# Residue replacements in an antibody Fv against an OmpR family regulator

The target was a DNA-binding response regulator of the OmpR family from Rhizobiaceae. The site combined a proline-rich loop, a neighboring pair of arginines and a largely nonpolar surface of strands and helix.

Target sequence: MEKALGHVLVVEDEYLIAVDLAEALERHGATILGPFSSVAHATAAIDNASKLDGAVIDINLGGELSFPIAALLRQKRIPFIFTSGYDRVVIPPSLSQVPLVSKPADSREIAALLLSLLGKGHQELQ

Starting Fv: VH: EVQLVQSGAEVKKPGESLKISCKGSGYNFPVGWVGWVRQMPGKGLEWMGDIFQYLSKIYYSEKFKVQVTISADKSISTAYLQWSSLKASDTAMYYCARPPNQGSPGFAYWGQGTLVTVSS VL: DIVMTQTPLSLSVTPGQPASISCRSSQSLVDELGDTLLHWYLQKPGQSPQLLIYEISIRDEGVPDRFSGSGSGTDFTLKISRVEAEDVGVYYCMQNFNFRYTFGQGTKVEIK

The predicted pose of the binder on its target:
């Protein structure tokens, strides 16, 4: 039996933004993994998680770029979105199809976008 | 299942305008990229541009960015390719295509194509 | 723009025999995460193109294992271990490394 919204990773180093985002996701019934503020903590959490259905990750975590987190999520086929002031031109080409929400952004809009990504789309047949 | 269904073949004269469509189903259309690819008679494939409707982002090939307009209407899950003034050299097959929502880059799903014939 | 060059441009193959198609890019397609943005498509006669292999060597869903891809950097190869009648069509390599996608010229594969 599948629970309503599922498990969502949040990676964001700005405390108030992280809290706002988590609350917006929880209003849609998500179980939050995090928030985490570093690549090291987020990667460890992904490796130890028994369930992870989606993620919202900030590109710049206090000067450290989150692309290793993104690569791991992509490898595990977990849908996610980026938040940042960066645009598509600075993102590694292998991540160019990942939705990016430019700051400033409304946490409700971010949550809605993620829920849309968690809906039905292209399905791997295996 | 993901499906991309394009509008029917068009026969036009030089100077006329045209708007062709690509309707998506089986996925949440606003969160998917839709690209346009041209194939001139007997020739290979050329990328024209793509659109991500949810964030209103449109990217054009330099070759095509002044020749066509790419747009979408998320309320009816439809992307568009539009010419303001067709030329005979616009005679081609036009495909819409999209990648999977996440994961692998590349165009995994293709429409059936719209043949546009421009002749006097 | 990144130029994609395919060889040969046409290939006539006896059924059951192997086929090999080469694709060369004018620059490296490897990004800073180590992924290589090189993909292969098949356009069967009268049909839309279909994704065959992505990121050099990963077969798309439903693609038979007689198709394989290999290569690195700027030189890539698509192999069909035993060509069948349904493999007839034009094969294209494509890169999306620089956000300006380019296709190779195509390789037409026929059964003789």
């Amino acid at each position: 039996m599948e629970k309503a919204l599922g498990h969502v990773l949040v990676v964001e180093d700005e405390y108030l933004i992280a809290v706002d985002l988590a609350e917006a996701l929880e209003r849609h019934g998500a179980t939050i993994l995090g928030p985490f503020s570093s690549v090291a903590h987020a990667t460890a959490a992904i490796d130890n998680a028994s369930k992870l259905d989606g993620a919202v990750i900030d590109i710049n975590l206090g000067g450290e770029l989150s692309f290793p987190i993104a690569a791991l999520l992509r490898q595990k086929r977990i849908p996610f979105i980026f938040t940042s002031g960066y645009d598509r031109v600075v993102i590694p080409p292998s991540l160019s199809q990942v939705p990016l929400v430019s700051k400033p952004a409304d946490s409700r809009e971010i949550a809605a976008l993620l829920l849309s990504l968690l809906g039905k789309g292209h399905q791997e047949l295996q | 299942e993901v499906q991309l269904v394009q509008s029917g073949a068009e026969v036009k004269k030089p100077g006329e305008s045209l708007k062709i469509s690509c309707k998506g189903s089986g996925y949440n259309f606003p969160v998917g990229w839709v690209g346009w690819v041209r194939q001139m008679p007997g020739k290979g494939l050329e990328w024209m541009g793509d659109i991500f409707q949810y964030l209103s982002k449109i990217y054009y090939s330099e070759k095509f960015k002044v020749q066509v307009t790419i747009s979408a209407d998320k309320s009816i899950s439809t992307a568009y390719l539009q010419w303001s003034s067709l030329k005979a050299s616009d005679t081609a097959m036009y495909y819409c295509a999209r990648p999977p929502n996440q994961g692998s880059p590349g165009f995994a799903y293709w429409g059936q194509g719209t043949l546009v014939t421009v002749s006097s | 723009d990144i130029v994609m060059t395919q060889t040969p441009l046409s290939l006539s193959v006896t059924p059951g025999q192997p086929a090999s198609i080469s694709c060369r890019s004018s620059q490296s397609l490897v990004d800073e995460l180590g992924d290589t943005l090189l993909h292969w498509y098949l356009q069967k006669p009268g049909q839309s193109p279909q994704l065959l292999i992505y990121e050099i060597s990963i077969r798309d869903e439903g693609v038979p294992d007689r198709f394989s891809g290999s290569g690195s950097g700027t030189d890539f190869t698509l192999k069909i271990s035993r060509v069948e009648a349904e493999d007839v069509g034009v094969y294209y390599c494509m890169q999306n490394f620089n956000f300006r996608y380019t296709f190779g010229q195509g390789t037409k594969v026929e059964i003789k």

All structures and binding outcomes were computed predictions, and none was measured experimentally. Numbering is sequential along each chain and follows no antibody scheme. Antibody residues are marked heavy or light, and residues without a chain label belong to the target.

Initially, the heavy chain lay against target Gln97, Pro99 and the helix bearing Leu113, while the light chain covered Pro92 to Ser96 and formed salt bridges with Arg74. Each design was built from and compared with the reference, the best design up to that point.

## Light p.Glu61Phe

This CDR-L2 replacement was predicted to be tolerated, with binding about unchanged. The glutamate had no persistent target contact, whereas the phenylalanine rested against Gln126. That residue ends the target chain and may be too mobile to offer useful packing. The starting Fv remained the reference.

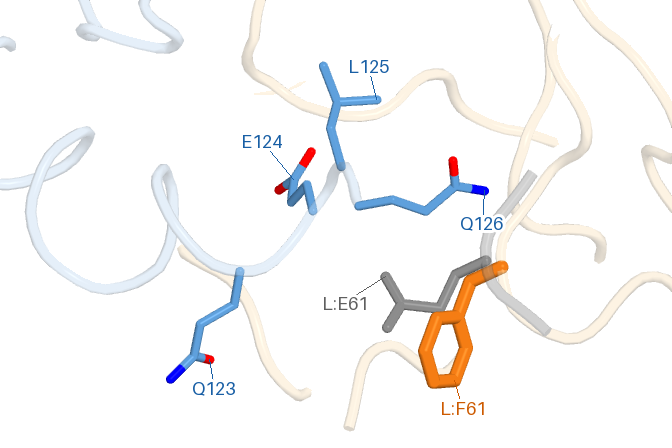
Light p.Glu61Phe near target Gln123 to Gln126, with the old side chain gray, the new one orange and target residues blue. Throughout, dashed lines are the polar contacts of just the one model drawn; the discussion ignores those that don't recur across predictions.

## Heavy p.Tyr59Glu

Predicted binding stayed about level with glutamate at this CDR-H2 position. Neither side chain held a lasting target contact, although the pose shifted and light Phe99 gained packing against Gln97. The replacement was not kept.

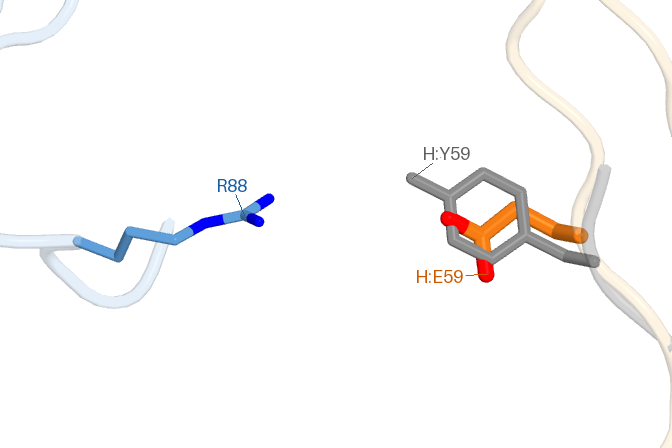
Heavy p.Tyr59Glu with target Arg88.

## Heavy p.Gly32His and p.Gln102Met

Together, these replacements were predicted to strengthen binding greatly. In CDR-H3, the glutamine had lain against Pro79, whereas the methionine reached nonpolar Pro99 and Leu117. In CDR-H1, neither glycine nor histidine engaged the target steadily. Elsewhere, heavy Asn28 and heavy Tyr54 gained hydrogen bonds to the backbones of Ser116 and Leu113, respectively, and heavy Leu55 met Pro99.

Hydrophobic burial or an indirect reshaping of CDR-H1 could have contributed, but this design did not separate them. The pair became part of the reference.

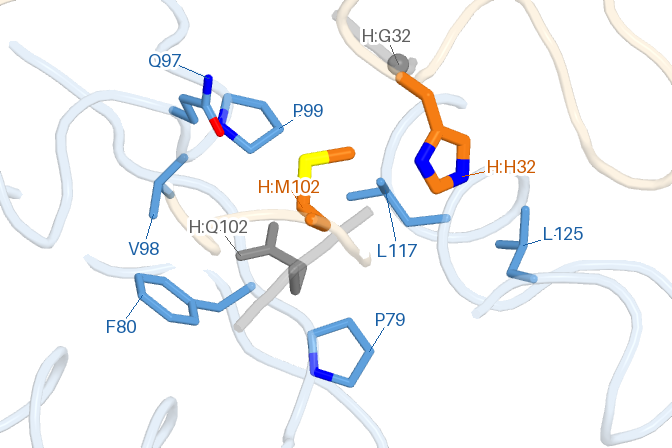
Heavy p.Gln102Met and p.Gly32His with target Pro79, Pro99, Leu117 and neighbors.

## Light p.Glu32Leu and p.Leu37Phe

The calculation strongly disfavored this CDR-L1 pair, and it was discarded. The glutamate had contacted Pro92, and the original leucine had fitted against Pro93 and Ser94. No reliable pose emerged, so the new contacts were unknown. A bulky ring may have crowded the target loop, but either replacement could have been responsible.

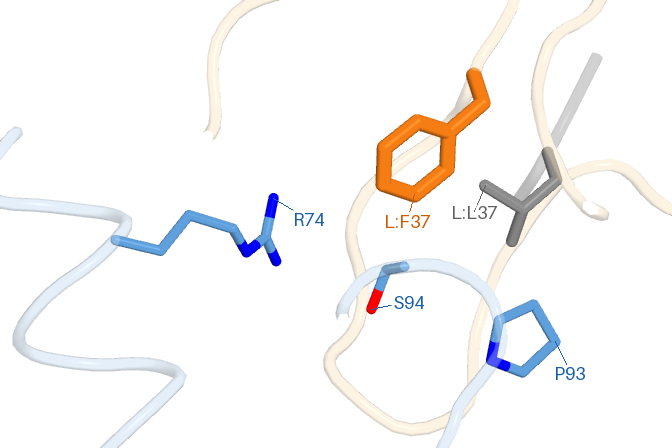
Light p.Leu37Phe with target Arg74, Pro93 and Ser94.

## Heavy p.Tyr109His

Histidine at the end of CDR-H3 was expected neither to help nor to hurt. The tyrosine had only grazed Gln126 and the histidine made no stable contact, so there was apparently little to lose. The reference stood.

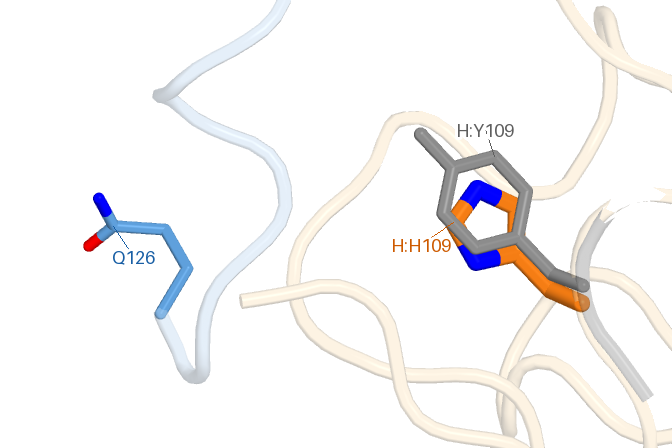
Heavy p.Tyr109His with target Gln126.

## Heavy p.Val31Phe, p.Pro100Asn, p.Ser104Gln and p.Tyr109Ile

This combination was predicted to be severely damaging and was dropped. The CDR-H1 valine had nestled against Ser116 and Leu117. In CDR-H3, the proline had no steady partner, while the serine and tyrosine only brushed Gln97 and Gln126, respectively. The new complex could not be modelled with confidence. Crowding at the target helix or loss of proline's rigidity was plausible, but neither was isolated.

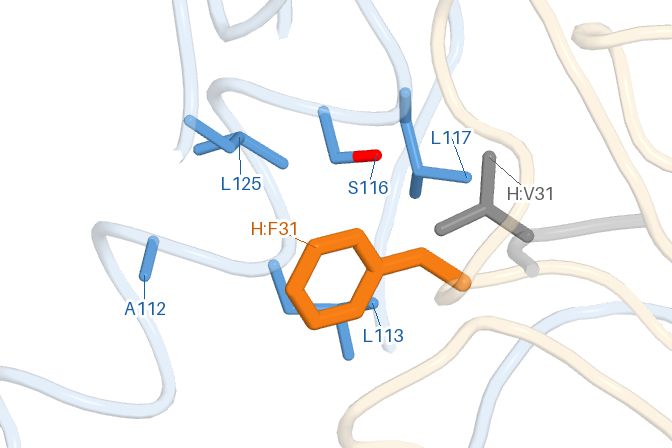
Heavy p.Val31Phe with target Ala112, Leu113, Ser116 and Leu117.

## Heavy p.Phe52Met and p.Leu55Arg

Predicted binding was much weaker with these CDR-H2 replacements, and neither was kept. The methionine lost the phenylalanine's contact with Pro99. The leucine had covered Pro99, Val101 and Leu113, whereas the arginine lay against Leu100 and hydrogen-bonded to its backbone. Heavy Asn28, heavy Tyr54 and heavy Lys57 lost hydrogen bonds to the target backbone, although CDR-H1 gained some packing. Removing a ring and adding a charge probably suited this hydrophobic patch poorly.

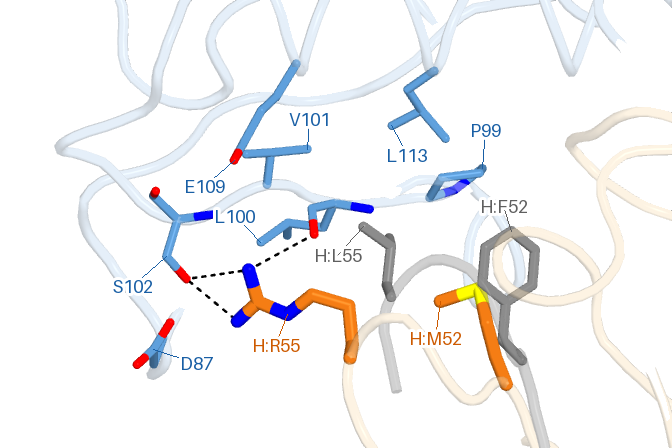
Heavy p.Leu55Arg and p.Phe52Met with target Pro99, Leu100, Val101 and Leu113.

## Heavy p.Tyr54Phe

Removing this CDR-H2 hydroxyl was predicted to be advantageous. The tyrosine had packed against Leu113 and hydrogen-bonded to its backbone. The phenylalanine gave up that bond but contacted both Ala112 and Leu113, and heavy Val31 and heavy Phe52 also closed onto Leu113. Better nonpolar packing appeared to outweigh the lost bond, and this design became the reference.

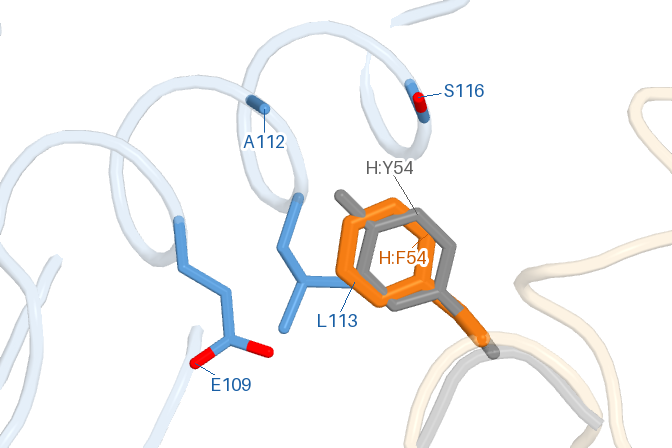
Heavy p.Tyr54Phe with target Glu109, Ala112, Leu113 and Ser116.

## Heavy p.Pro99Tyr with light p.Asp31Leu, p.Glu55Asp and p.Phe97Asn

These replacements were predicted to weaken binding sharply and were rejected. Heavy Pro99 in CDR-H3 had contacted Gln97, and light Glu55 in CDR-L2 had formed a salt bridge with Arg74. Light Asp31 in CDR-L1 had hydrogen-bonded to Ser94 and, like light Phe97 in CDR-L3, rested on Pro93.

No trustworthy pose was obtained. A leucine side chain cannot form hydrogen bonds, aspartate has less reach than glutamate, and the other replacements altered packing shape, so several losses may have combined.

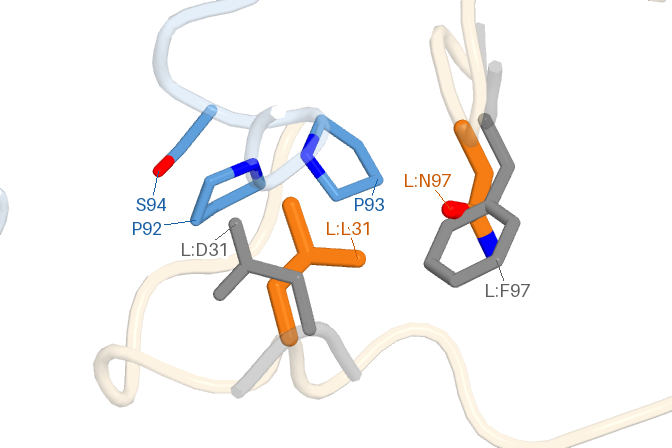
Light p.Asp31Leu and p.Phe97Asn with target Pro92, Pro93 and Ser94.

## Heavy p.Met102Gln

Restoring the original CDR-H3 glutamine was predicted to make little difference. In this reference the methionine contacted Pro79 and Phe80, whereas the glutamine only skimmed Pro79. Methionine thus seemed dispensable here, hinting that heavy His32 had contributed to the earlier gain despite lacking steady contacts. The reference retained methionine.

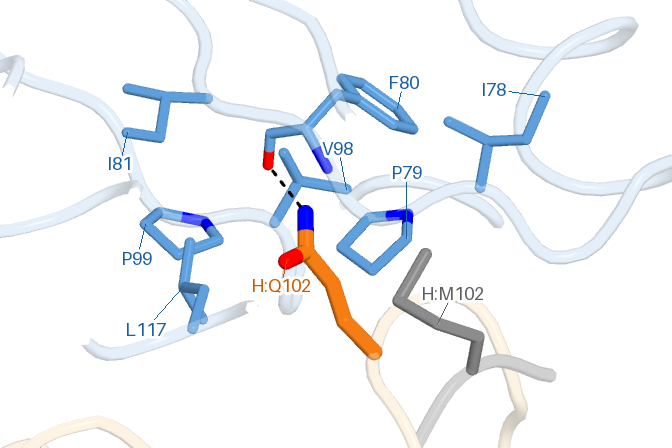
Heavy p.Met102Gln with target Pro79, Phe80, Pro99 and Leu117.

## Light p.Glu32Leu, p.Asp35His, p.Phe97Trp and p.Asn98Ser

This set was expected to hurt binding and was not adopted. In CDR-L1, the leucine lost the glutamate's contact with Pro92. The histidine exchanged the aspartate's salt bridge to Arg74 for a hydrogen bond, and touched Ser94 without bonding to it any longer. In CDR-L3, the tryptophan preserved packing against Pro93, while the serine lost a marginal contact there. Light Phe99 and light Tyr101 both disengaged from Gln97. The decline could not be assigned to one replacement.

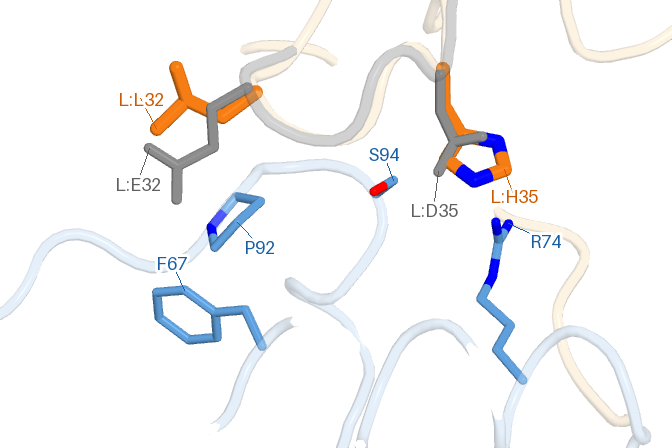
Light p.Asp35His and p.Glu32Leu with target Phe67, Arg74, Pro92 and Ser94.

## Heavy p.Gly103Phe

The calculation favored phenylalanine at this CDR-H3 position. The glycine had scarcely reached Arg74 and Arg77. The phenylalanine packed against both, along with Ile78 and Pro79, and its backbone hydrogen-bonded to Arg74. Aromatic rings pack well against arginine and proline, and covering this surface probably outweighed the loss of light Tyr101's hydrogen bond to Gln97. The replacement was carried forward.

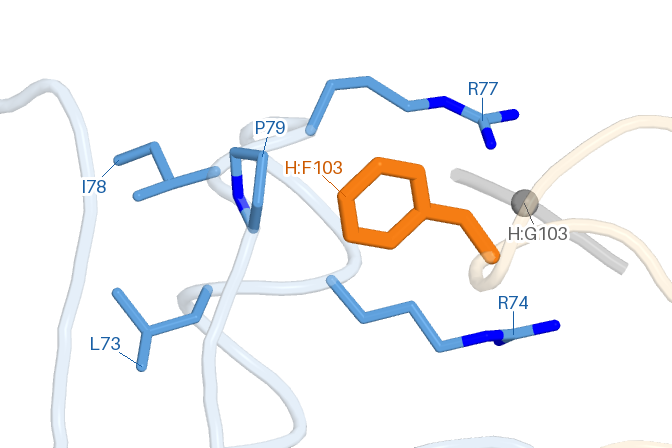
Heavy p.Gly103Phe with target Arg74, Arg77, Ile78 and Pro79.

## Heavy p.Ser104Trp

Tryptophan at the next CDR-H3 position was predicted to be tolerated, without clear benefit. It lay against Arg77, where the serine had made only glancing contact with Arg77 and Gln97. The contacts did not explain why the added packing brought no gain. The reference was unchanged.

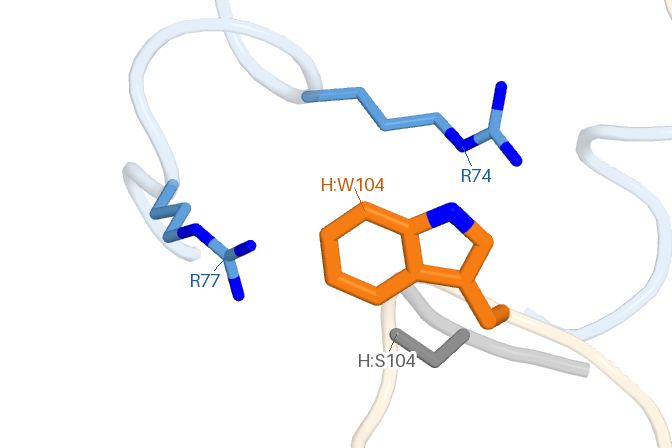
Heavy p.Ser104Trp with target Arg74 and Arg77.

## Heavy p.Gln53Ala and p.Lys57Gln with light p.Asp35Tyr and p.Phe99Glu

Predicted binding was stronger with this set, which became the reference. In CDR-H2, heavy position 53 had no regular contact before or after, while heavy Gln57 hydrogen-bonded to the backbone of Leu100, a residue the lysine had only brushed. In CDR-L1, light Tyr35 traded the Arg74 salt bridge for a hydrogen bond and packing, and kept its packing but not its bond with Ser94. In CDR-L3, light Glu99 lost the phenylalanine's contact with Ser96.

Heavy Met102 also gained Pro99 and Leu117, and heavy Phe103 gained Phe80, while heavy Leu55 left Pro99. No single replacement could be credited.

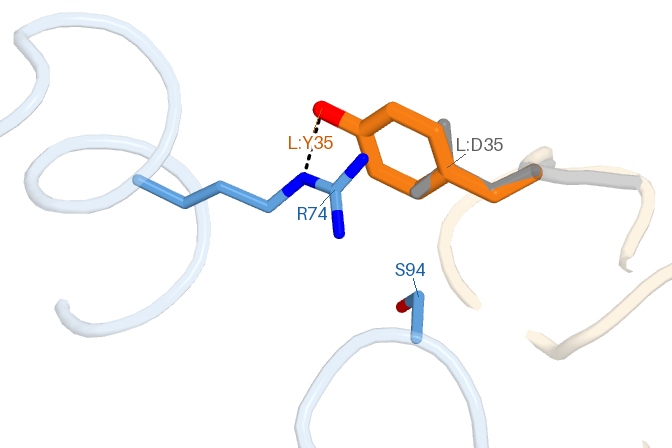
Light p.Asp35Tyr with target Arg74 and Ser94.

## Light p.Tyr35Asn

The calculation was about neutral toward this CDR-L1 replacement. The asparagine lost the tyrosine's contacts with Arg74 but stayed against Ser94 and added a hydrogen bond to it, possibly in compensation. Heavy Met102 exchanged Pro99 and Leu117 for Phe80, which heavy Phe103 released. The tyrosine stayed in the reference, although its ring appeared inessential.

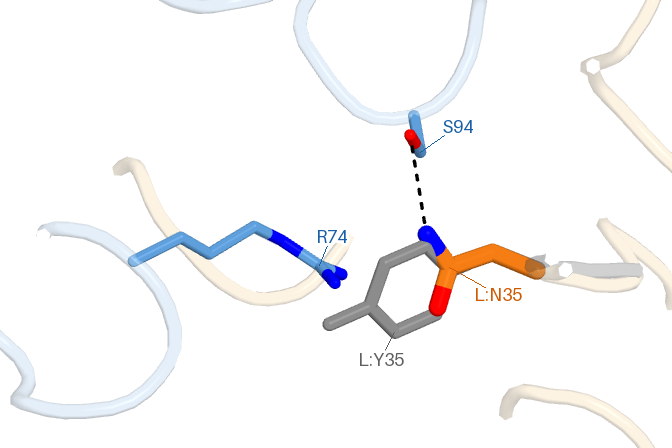
Light p.Tyr35Asn with target Arg74 and Ser94.

## Heavy p.Pro100Arg with light p.Glu32Met

This pair left predicted binding about the same and was not retained. In CDR-H3, the arginine grazed Glu124 where the proline had no stable contact, and heavy Arg98 gained a salt bridge to that glutamate. In CDR-L1, the methionine kept the Pro92 contact and added Phe67, but light Tyr35 lost its hydrogen bond to Arg74. Gains and losses may have cancelled.

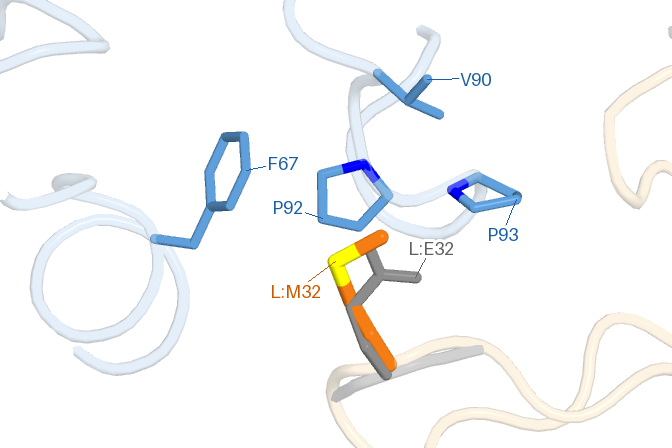
Light p.Glu32Met with target Phe67, Val90, Pro92 and Pro93.

## The final design and the target's preferences

The best design carried heavy p.Gly32His, p.Gln53Ala, p.Tyr54Phe, p.Lys57Gln, p.Gln102Met and p.Gly103Phe, with light p.Asp35Tyr and p.Phe99Glu. Its predicted binding was far stronger than that of the starting Fv, and its interface was modelled with confidence.

Final Fv: VH: EVQLVQSGAEVKKPGESLKISCKGSGYNFPVHWVGWVRQMPGKGLEWMGDIFAFLSQIYYSEKFKVQVTISADKSISTAYLQWSSLKASDTAMYYCARPPNMFSPGFAYWGQGTLVTVSS VL: DIVMTQTPLSLSVTPGQPASISCRSSQSLVDELGYTLLHWYLQKPGQSPQLLIYEISIRDEGVPDRFSGSGSGTDFTLKISRVEAEDVGVYYCMQNFNERYTFGQGTKVEIK

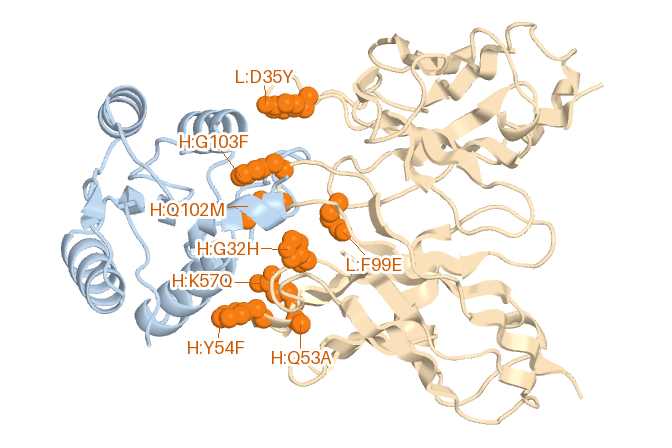
The final complex, with the target pale blue, the Fv pale orange and side chains that differ from the start as orange spheres.

The predictions favored nonpolar side chains over target Pro99, Val101 and the Ala112 to Leu117 stretch, supplied by heavy Val31, Phe52, Phe54 and Leu55. They also favored an aromatic ring at heavy position 103 against Arg74 and Arg77 to Phe80. Heavy Asn28, Trp33 and Gln57 provided hydrogen bonds to the target backbone. Heavy His32 may have helped indirectly, while heavy position 102 accepted methionine or glutamine.

In the favored light chain, light Asp31 bonded to Ser94, light Glu55 paired with Arg74, and light Leu33, Leu37 and Phe97 covered the proline-rich loop. Light position 35 accepted either tyrosine or asparagine as a hydrogen-bonding partner.

The predictions disfavored combinations that put charge on the hydrophobic patch, enlarged heavy Val31 or light Leu37, or stripped the light chain's polar anchors, although none of these effects was isolated. Extra contacts with the target's C-terminal tail brought no predicted advantage.